# Designing a Minibinder against a Pseudomonas DUF3077 Protein

The target is a DUF3077 domain-containing protein from Pseudomonas, and the sequence may be one domain of it.

Target: MKNNRHEKAPSAPTLEAYEAVNISEDIHMTKHTEVNEKLNAGAFKGPVTVALSFARCNIEGQDLYGVRPGVPAVDALNQASCTLYSVKKSLEDAGMSELVVTPSQAWLLHMAIESAKAAIDSVAEGLEKAR

The binder is a 94-residue minibinder.

Starting binder: SSAFQILDLDGMKVYLIQTEDGRVYAALFEVDEDGEEELVEVVDMDEDDGEERLEEAIKEALREQSPNLSDEIINIIVELMMGIITVVVRMAEN

Here is the predicted structure of the unmutated complex.
């Protein structure tokens, strides 16, 4: 007997119109009432960052920066998301304005990307260790 | 069921939906200039190909919305988005 998992995950356009309408209406109805309630009520209590260094700064392989351990995972992931938004927006704006990304701007974008990745990896590692 | 926003990237949003039986779905929306959200894709994150389908849907949406971004940049953005999404899914399933 197939479980609900296999039948609830239809790929494909064949169910897309029906499922899209139902899911869109459900999300619209709930997103303003539940999004922060689960996060703020401590439903995700427990997951935190672990110490994780990044930004290799010398030939010995030492890292200059690090993710501070013990930060709530939600806060770290929100920060990574905001960083990603800024990176995407900055690159789009440069392309739309025919601006050239200078070496110093490229360095800043690289550091932003690396920091977002470190935050994500730190949360992922924290989840793995809590298992 | 419950739904919460996990990503907002100017022109698109990703929501995580957890049904009463505990299954987790990711829903990709495109957002127009008036702030109206249109569902593009819903993926069961517990299915074997769910992550790949979501990743491809996000790539396609980014290519359409941001034609001035190179494939290299799009792939970096998508990698980070998928990193966030998969971690949040793991949090919701625990």
């Amino acid at each position: 007997m197939k479980n609900n998992r296999h039948e609830k995950a239809p790929s494909a356009p064949t169910l897309e119109a029906y499922e899209a309408v139902n899911i869109s209406e459900d999300i619209h109805m709930t997103k303003h009432t539940e999004v922060n309630e689960k996060l703020n009520a401590g439903a995700f209590k427990g997951p935190v960052t672990v110490a994780l260094s990044f930004a290799r700064c010398n030939i010995e392989g030492q890292d200059l920066y690090g993710v501070r351990p013990g930060v709530p995972a939600v806060d770290a992931l929100n920060q990574a998301s905001c960083t990603l938004y800024s990176v995407k927006k900055s690159l789009e704006d440069a392309g739309m304005s025919e601006l050239v990304v200078t070496p110093s701007q490229a360095w800043l974008l690289h550091m932003a990307i690396e920091s977002a990745k470190a935050a994500i990896d730190s949360v992922a590692e924290g989840l793995e260790k809590a298992r | 069921s419950s739904a919460f926003q996990i990503l907002d990237l100017d022109g698109m949003k990703v929501y995580l939906i957890q049904t009463e039986d505990g299954r987790v779905y990711a829903a990709l929306f495109e957002v127009d200039e008036d702030g109206e959200e249109e569902l593009v894709e819903v993926v069961d994150m517990d299915e074997d190909d769910g992550e790949e389908r979501l990743e491809e849907a996000i790539k396609e949406a980014l290519r359409e919305q941001s034609p001035n971004l190179s494939d290299e940049i799009i792939n970096i953005i998508v990698e980070l988005m998928m990193g966030i999404i998969t971690v949040v899914v793991r949090m919701a399933e625990n």

Everything here is computed, not measured: the structures are models, and each outcome reflects how well a model rates the interface. Whether any design really binds is unknown.

The binder's helix 2 lies along a greasy stretch of target helices, with Ile77, Leu80, Met81, Ile84, Val87 and Met91 facing target residues such as Leu77, Leu84, Ile120 and Leu127. Charge frames this patch: the binder's Asp10 pairs with the target's Lys89, and its Arg90 with the target's Glu128. The binder's strands reach towards the target's Ile23 and Ile27. Each mutant below is compared with the template, the best design so far.

## Phenylalanine 4 to tyrosine, glycine 83 to tryptophan

Problem: On strand 1, Phe4 only grazes the target's Lys38. On helix 2, Gly83 only grazes the target's Ile120. Can a tyrosine and a tryptophan make more of these places?

Solution: The mutant is strongly disfavored by the calculation, and the template stays as it is. The model finds no definite placement for the binder, so there are no new contacts to read. Tryptophan's bulk on a close-lying helix may be the trouble, but the pair is not separated.

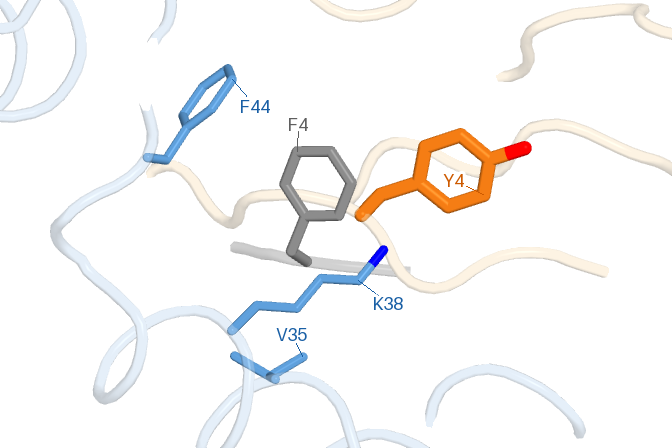
Close-up of phenylalanine 4 to tyrosine, with the target's Val35, Lys38 and Phe44; old side chain gray, new one orange, target residues blue. These views use one predicted model apiece and draw its polar contacts as dashes; the text goes by what most predictions agree on, which may be fewer bonds.

## Isoleucine 17 to threonine, isoleucine 77 to leucine

Problem: Ile17, on strand 2, packs against the target's Ile27. Ile77, on helix 2, covers the target's Leu84 and Lys88. What happens when one becomes more polar and the other merely changes shape?

Solution: Predicted affinity hardly moves, and the template is kept. Thr17 now rests on the target's Ile23, while Leu77 keeps Lys88 but loses Leu84, as does the binder's Met81. Leucine and isoleucine are equally greasy, which may be why the helix tolerates the swap.

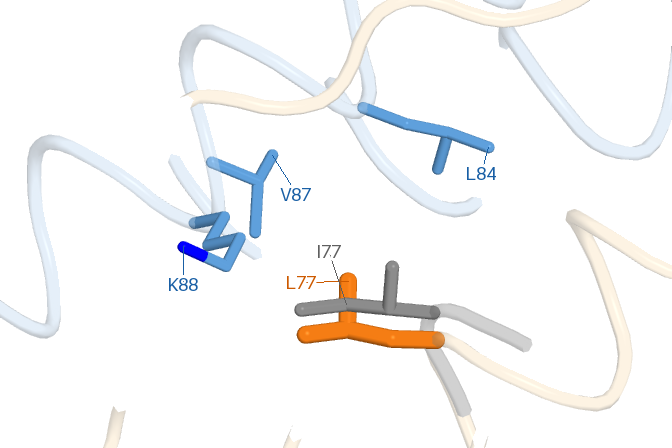
Close-up of isoleucine 77 to leucine, with the target's Leu84, Val87 and Lys88.

## Glutamine 5 to tyrosine, aspartate 21 to histidine

Problem: Gln5, on strand 1, just brushes the target's Val35. Asp21, in a loop, has no steady contact. Would an aromatic ring at each position find a partner?

Solution: This mutant is predicted to strengthen binding, and both mutations enter the template. Tyr5 packs on the target's Leu39 and hydrogen-bonds to Asn78; His21 merely grazes Glu16. The pose also shifts. Tyrosine offers both a greasy ring and a polar group, which probably suits this mixed spot, though the mutations are not tested apart.

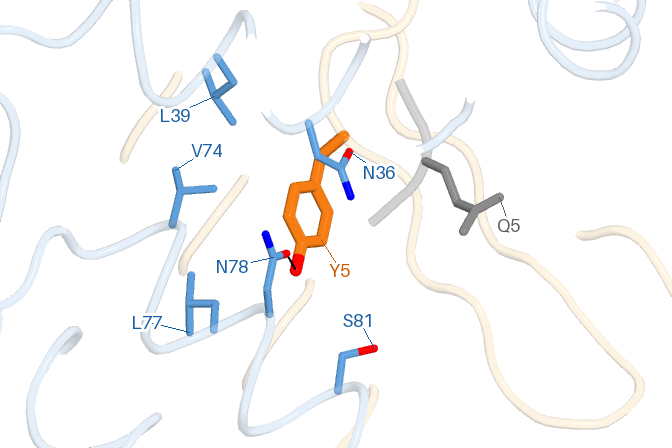
Close-up of glutamine 5 to tyrosine, the old binder laid onto the new pose, with the target's Asn36, Leu39, Val74, Leu77, Asn78 and Ser81.

## Valine 40 to leucine, valine 42 to phenylalanine

Problem: Both residues lie on strand 4. Val40 has no steady contact, while Val42 packs on the target's Ala17 and Val21. Does extra greasy bulk help this edge?

Solution: By the model, the mutant is about as likely to bind as before, so the template stands. Phe42 adds the target's Pro13 to its contacts and Leu40 still finds nothing. Meanwhile, the binder's Ser1 and Leu39 lose theirs, which may offset the gain.

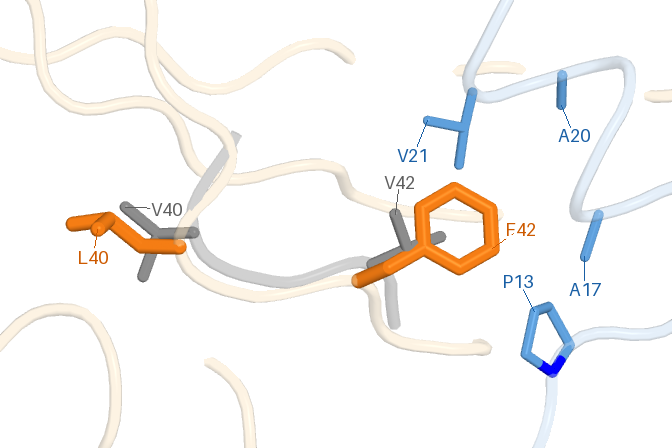
Close-up of valine 42 to phenylalanine and valine 40 to leucine, with the target's Pro13, Ala17, Ala20 and Val21.

## Phenylalanine 29 to alanine, valine 42 to glutamate

Problem: Phe29, on strand 3, packs on the target's Ser24 and Glu25; Val42 again covers Ala17 and Val21. How much is lost if one side chain is cut back and the other made charged?

Solution: Almost nothing, by the calculation, and the template is unchanged. Ala29 touches nothing steadily, Glu42 only grazes the target's Thr14 and Leu15, and the pose shifts. Perhaps this edge contributes little to the predicted binding.

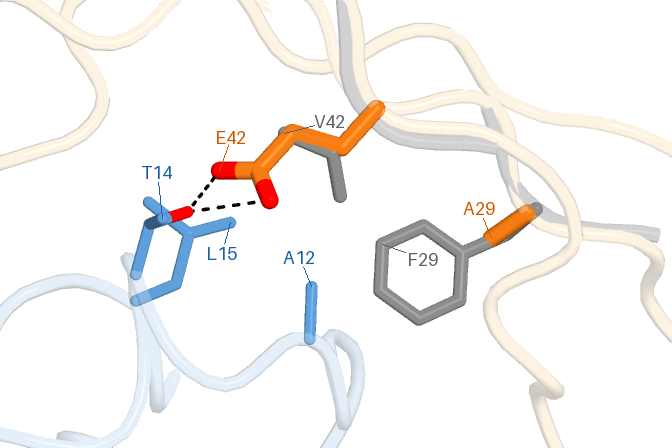
Close-up of valine 42 to glutamate and phenylalanine 29 to alanine, the old binder laid onto the new pose, with the target's Ala12, Thr14 and Leu15.

## Aspartate 8 to asparagine, glutamate 41 to leucine

Problem: Asp8, on strand 1, lightly touches the target's Ser81 and Tyr85. Glu41, on strand 4, touches nothing steadily. Does removing two negative charges matter?

Solution: Predicted affinity stays level, and neither mutation is carried forward. Asn8 packs more fully on the target's Tyr85, Leu41 remains without a partner, and strand contacts rearrange as the pose shifts. Asparagine is close to aspartate in size, which may explain the mild effect.

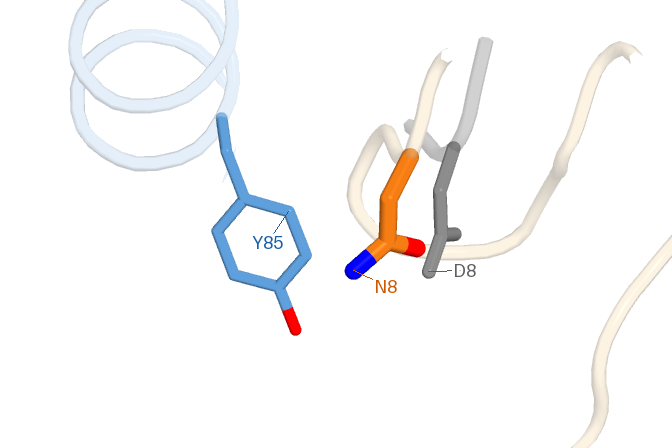
Close-up of aspartate 8 to asparagine, with the target's Tyr85.

## Aspartate 10 to tyrosine, threonine 19 to arginine, alanine 27 to threonine, leucine 80 to glycine

Problem: Asp10 packs on the target's Tyr85 and Lys89, and its backbone hydrogen-bonds to Lys88. Thr19 packs on Glu16, and Ala27 grazes Ser24. On helix 2, Leu80 sits against Leu84, Lys117 and Ile120. Which counts for more, new strand contacts or the helix's leucine?

Solution: The mutant is far less likely to bind, by the model, and the template holds. Tyr10 keeps its contacts and adds the target's Glu92; Arg19 forms a salt bridge with Asp26; Thr27 packs on Ile23. Gly80, however, barely reaches Leu84 and Ile120. Losing that greasy side chain is a plausible cause, though four mutations arrive together.

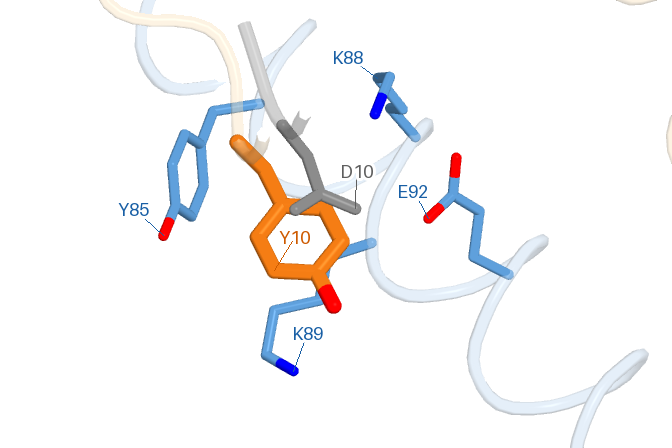
Close-up of aspartate 10 to tyrosine, with the target's Tyr85, Lys88, Lys89 and Glu92.

## Tyrosine 5 to leucine, glycine 35 to leucine, leucine 80 to isoleucine, glycine 83 to alanine

Problem: Tyr5 packs on the target's Leu39 and hydrogen-bonds to Asn78. Gly35 is idle, Leu80 covers Leu84, Lys117 and Ile120, and Gly83 grazes Ile120. Can aliphatic side chains do all these jobs?

Solution: The calculation disfavors the mutant, and the template remains. Leu5 keeps only a backbone hydrogen bond, to the target's Asn36. Ile80 holds Leu84 and gains Ile113 but loses Lys117 and Ile120; Ala83 packs on Ile120, and Leu35 stays idle. Leucine's side chain cannot hydrogen-bond as tyrosine's does, which may be part of the cost.

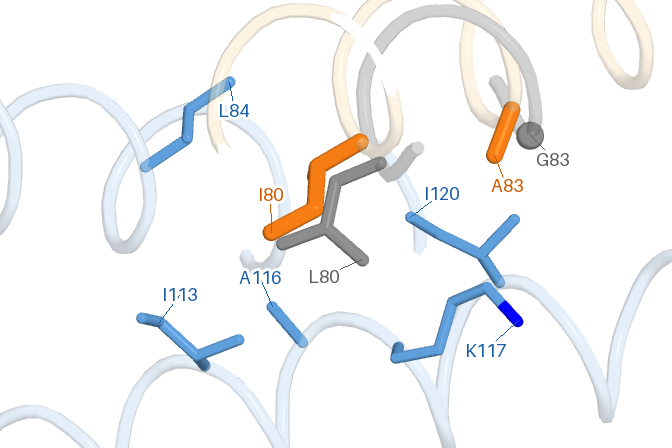
Close-up of leucine 80 to isoleucine and glycine 83 to alanine, with the target's Leu84, Ile113, Ala116, Lys117 and Ile120.

## Tyrosine 5 to valine, aspartate 8 to tyrosine, isoleucine 17 to valine, leucine 62 to aspartate

Problem: Tyr5 has the same partners, Leu39 and Asn78. Asp8 grazes the target's Ser81 and Tyr85, Ile17 packs on Ala20 and Ser24, and Leu62, on helix 1, packs on Lys88. Can a new charge facing that lysine pay for a smaller residue 5?

Solution: Predicted affinity falls sharply, so the template is retained. Asp62 does form a salt bridge with the target's Lys88, Tyr8 makes a backbone hydrogen bond to Ser81, and Val17 moves to Ile23 and Ile27. Val5 barely touches its old partners, and the binder's Leu9 loses Leu84 and Lys88. Valine is probably too small for position 5, but the group hides each share.

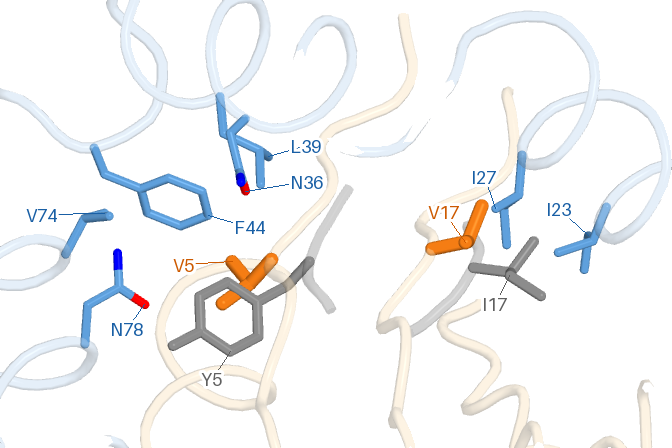
Close-up of tyrosine 5 to valine and isoleucine 17 to valine, with the target's Ile23, Ile27, Asn36, Leu39, Phe44, Val74 and Asn78.

## Serine 2 to glutamate, alanine 3 to valine, leucine 69 to methionine, valine 88 to phenylalanine

Problem: Ser2 grazes the target's Ile23, Ala3 packs on Ile27, and Leu69, in a loop, packs on Leu91. Val88, on helix 2, barely meets Leu77. What does a mutant with three larger side chains and a new charge do?

Solution: It is favored by the calculation, and all four mutations join the template. Phe88 packs on the target's Leu39, Phe44 and Leu77, while the binder's Phe4 gains Lys38 and Ala92 gains Phe44. Elsewhere contacts thin: Glu2 has none, Val3 and Met69 only graze the target, and Tyr5 loses its hydrogen bond. A large aromatic ring among greasy neighbors likely helps, though nothing isolates it.

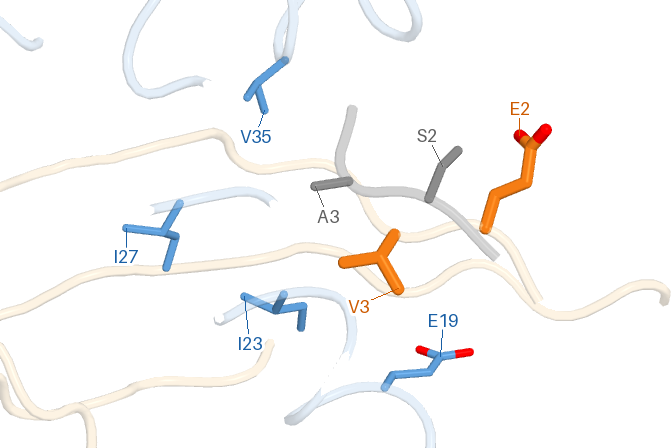
Close-up of alanine 3 to valine and serine 2 to glutamate, with the target's Glu19, Ile23, Ile27 and Val35.

## Phenylalanine 29 to histidine, leucine 39 to phenylalanine, aspartate 44 to glycine, isoleucine 84 to glutamate

Problem: In the new template, Phe29, Leu39 and Asp44 have no steady contacts. Ile84, on helix 2, packs on the target's Ala80, Ser81 and Ile120. Can new strand contacts accompany a charge on the helix?

Solution: The mutant is predicted to weaken binding, and the template stays. His29 hydrogen-bonds to the target's Ser24, Phe39 packs on Val21, and Glu84 hydrogen-bonds to Ser81; Gly44 does nothing. Yet the binder's Ile77 and Met81 lose Leu84. A charged group in a greasy patch is a likely cost.

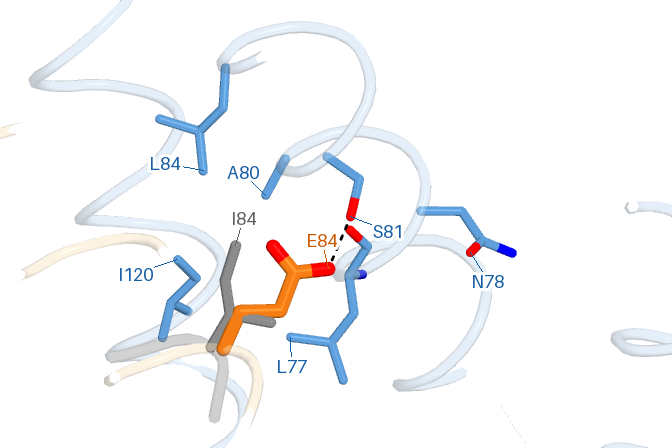
Close-up of isoleucine 84 to glutamate, with the target's Leu77, Asn78, Ala80, Ser81, Leu84 and Ile120.

## Phenylalanine 4 to arginine, glutamate 47 to alanine, asparagine 68 to glycine, phenylalanine 88 to methionine

Problem: Phe4 now packs on the target's Lys38, Leu39 and Phe44, and Phe88 on Leu39, Phe44 and Leu77. Glu47 is idle, and Asn68 grazes Met96. Are the two rings replaceable?

Solution: Not in this combination: predicted affinity falls, and the template is kept. Arg4 has no steady contact, Met88 holds only the target's Leu77, Gly68 grazes Ser97, and Ala47 is idle. Arginine near the target's Lys38 sets like charges close together, a plausible part of the loss.

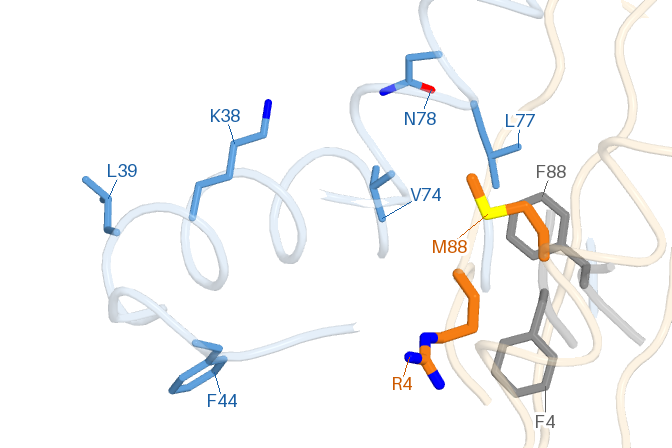
Close-up of phenylalanine 88 to methionine and phenylalanine 4 to arginine, with the target's Lys38, Leu39, Phe44, Val74, Leu77 and Asn78.

## Glutamine 65 to phenylalanine, leucine 80 to isoleucine

Problem: Gln65, on helix 1, hydrogen-bonds to the target's Lys88. Leu80 packs on Leu84, Lys117 and Ile120. Does the interface survive a greasier residue 65 and a reshaped residue 80?

Solution: The model says it is much less likely to bind, and the template stands. No trustworthy placement emerges, so the contacts cannot explain why. Phenylalanine's side chain cannot replace glutamine's hydrogen bond, which may contribute.

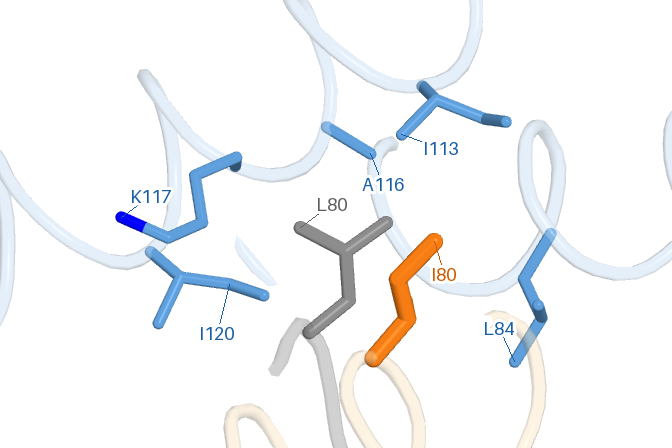
Close-up of leucine 80 to isoleucine, with the target's Leu84, Ile113, Ala116, Lys117 and Ile120.

## Valine 3 to phenylalanine, phenylalanine 4 to tyrosine, arginine 90 to tyrosine, asparagine 94 to isoleucine

Problem: Val3 grazes the target's Lys38, while Phe4 packs on Lys38, Leu39 and Phe44. Arg90, on helix 2, packs on Leu127 and forms a salt bridge with Glu128. Asn94 grazes Ala43. What if aromatic rings take over three of these places?

Solution: The mutant is heavily disfavored, and none of it is carried forward. Phe3 does pack on the target's Asp26, Ile27 and Val35, but Tyr4 only grazes Val35 and Lys38. Tyr90 keeps Leu127 and hydrogen-bonds to Arg131, and Ile94 grazes Leu127. Uncharged tyrosine cannot keep the salt bridge to Glu128, one possible reason among several.

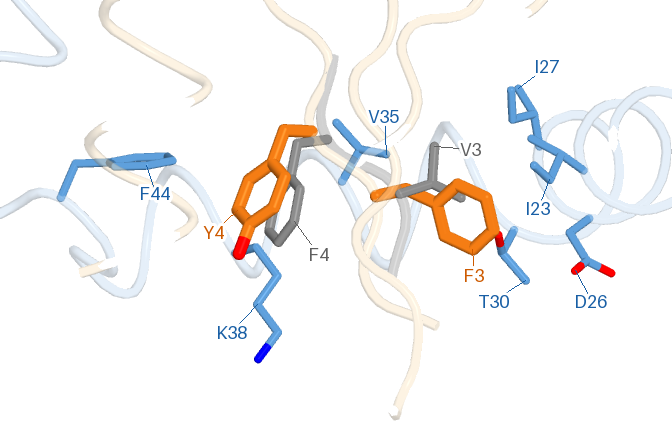
Close-up of valine 3 to phenylalanine and phenylalanine 4 to tyrosine, the old binder laid onto the new pose, with the target's Ile23, Asp26, Ile27, Thr30, Val35, Lys38 and Phe44.

## Asparagine 68 to glycine, isoleucine 77 to leucine

Problem: Asn68 grazes the target's Met96, and Ile77 packs on Leu84 and Lys88. Does the leucine swap behave differently in this template?

Solution: The prediction is again essentially unchanged, and the template remains. Leu77 only grazes the target's Leu84 and Val87, Gly68 has no steady contact, and the binder's Phe4 loses Lys38. Small gains on the strands, including Val3 on Val35, may compensate.

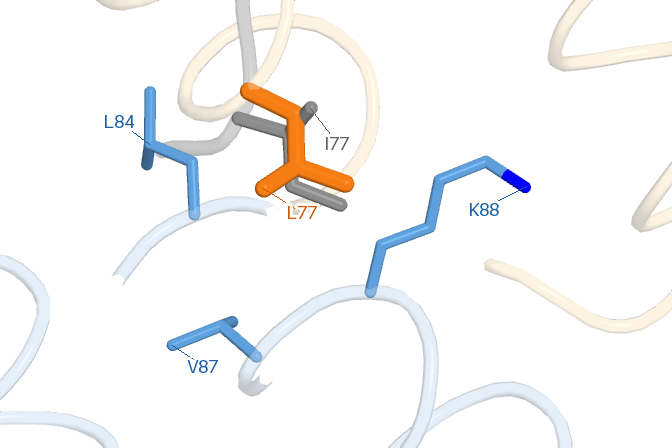
Close-up of isoleucine 77 to leucine, with the target's Leu84, Val87 and Lys88.

## Phenylalanine 29 to valine, serine 66 to asparagine, phenylalanine 88 to glutamine, alanine 92 to valine

Problem: Phe29 is idle, and Ser66 grazes the target's Glu92. Phe88 packs on Leu39, Phe44 and Leu77, with Ala92 also on Phe44. Can a polar residue 88 hold this corner?

Solution: The model rates the mutant less likely to bind, so the template is kept. Asn66 gains a hydrogen bond to the target's Glu92 and Val29 grazes Ile27. But Gln88 keeps only Leu77, Val92 has no steady contact, and the binder's Phe4 and Met91 also leave Phe44. Polar glutamine probably suits this greasy corner poorly.

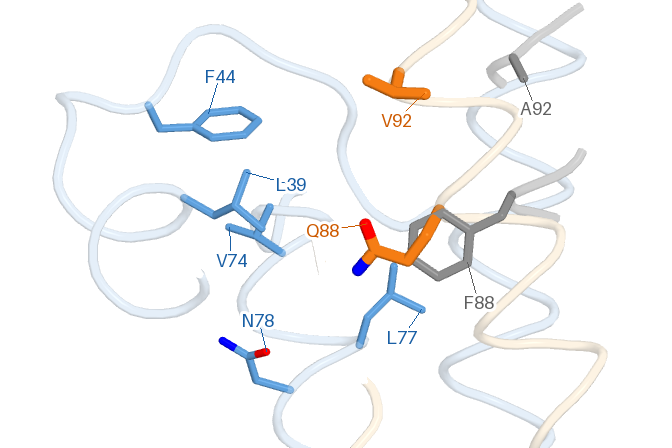
Close-up of phenylalanine 88 to glutamine and alanine 92 to valine, with the target's Leu39, Phe44, Val74, Leu77 and Asn78.

## Tyrosine 5 to histidine, valine 87 to alanine

Problem: Tyr5 now packs on the target's Val35, and Val87, on helix 2, on Leu77, Val123 and Ala124. How do a different ring and a trimmed helix residue fare?

Solution: Predicted affinity is about level, and the template stays. His5 still packs on the target's Val35, as another aromatic ring plausibly can. Ala87 keeps only Leu77, while the binder's Ser1 and Ile17 gain contacts.

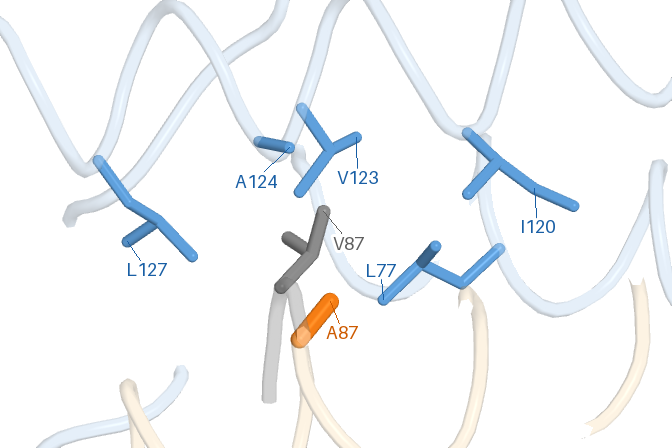
Close-up of valine 87 to alanine, with the target's Leu77, Ile120, Val123, Ala124 and Leu127.

## The final design

The best design is therefore the template formed by two mutants: glutamine 5 to tyrosine with aspartate 21 to histidine, then serine 2 to glutamate, alanine 3 to valine, leucine 69 to methionine and valine 88 to phenylalanine. It is predicted to bind far better than the starting binder.

Final binder: SEVFYILDLDGMKVYLIQTEHGRVYAALFEVDEDGEEELVEVVDMDEDDGEERLEEAIKEALREQSPNMSDEIINIIVELMMGIITVFVRMAEN

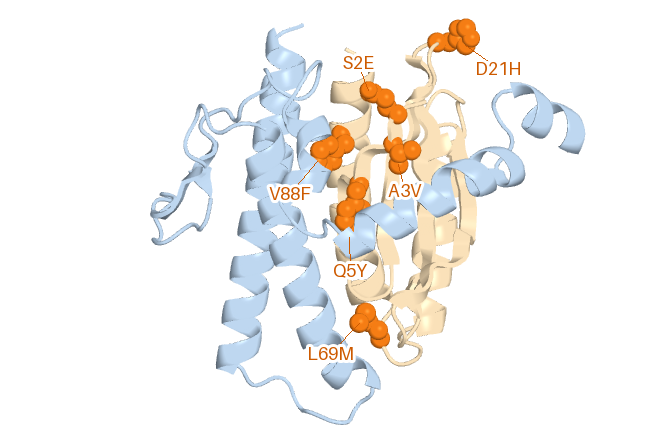
The whole final complex, target pale blue and binder pale orange, with the side chains that differ from the start as orange spheres.

## What this target wants from a binder

The predictions favor a greasy helix 2 laid along the target's helices. Leucine at 80 looks important: glycine and isoleucine there appear only in mutants that lose, though always with other mutations. Position 84 seems to want a greasy side chain rather than a charge. Positions 77 and 87 are more forgiving, provided they stay greasy.

Around the target's Leu39 and Phe44, the predictions favor phenylalanine at both 4 and 88. Tyrosine or arginine at 4, and methionine or glutamine at 88, all come in losing groups. Position 5 suits an aromatic residue: tyrosine arrives with a gain and histidine holds level, while leucine and valine accompany losses.

At the charged rim, keeping Asp10 near the target's Lys89, Gln65 on Lys88 and Arg90 on Glu128 is the safer choice, since each replacement falls in a heavily losing group. Avoid tryptophan at 83, with the same doubt. Strand positions 29 and 42 matter less: losing Phe29's contacts or putting a charge at 42 costs little. A new hydrogen bond or salt bridge at the edge does not, in these predictions, make up for a disturbed greasy core.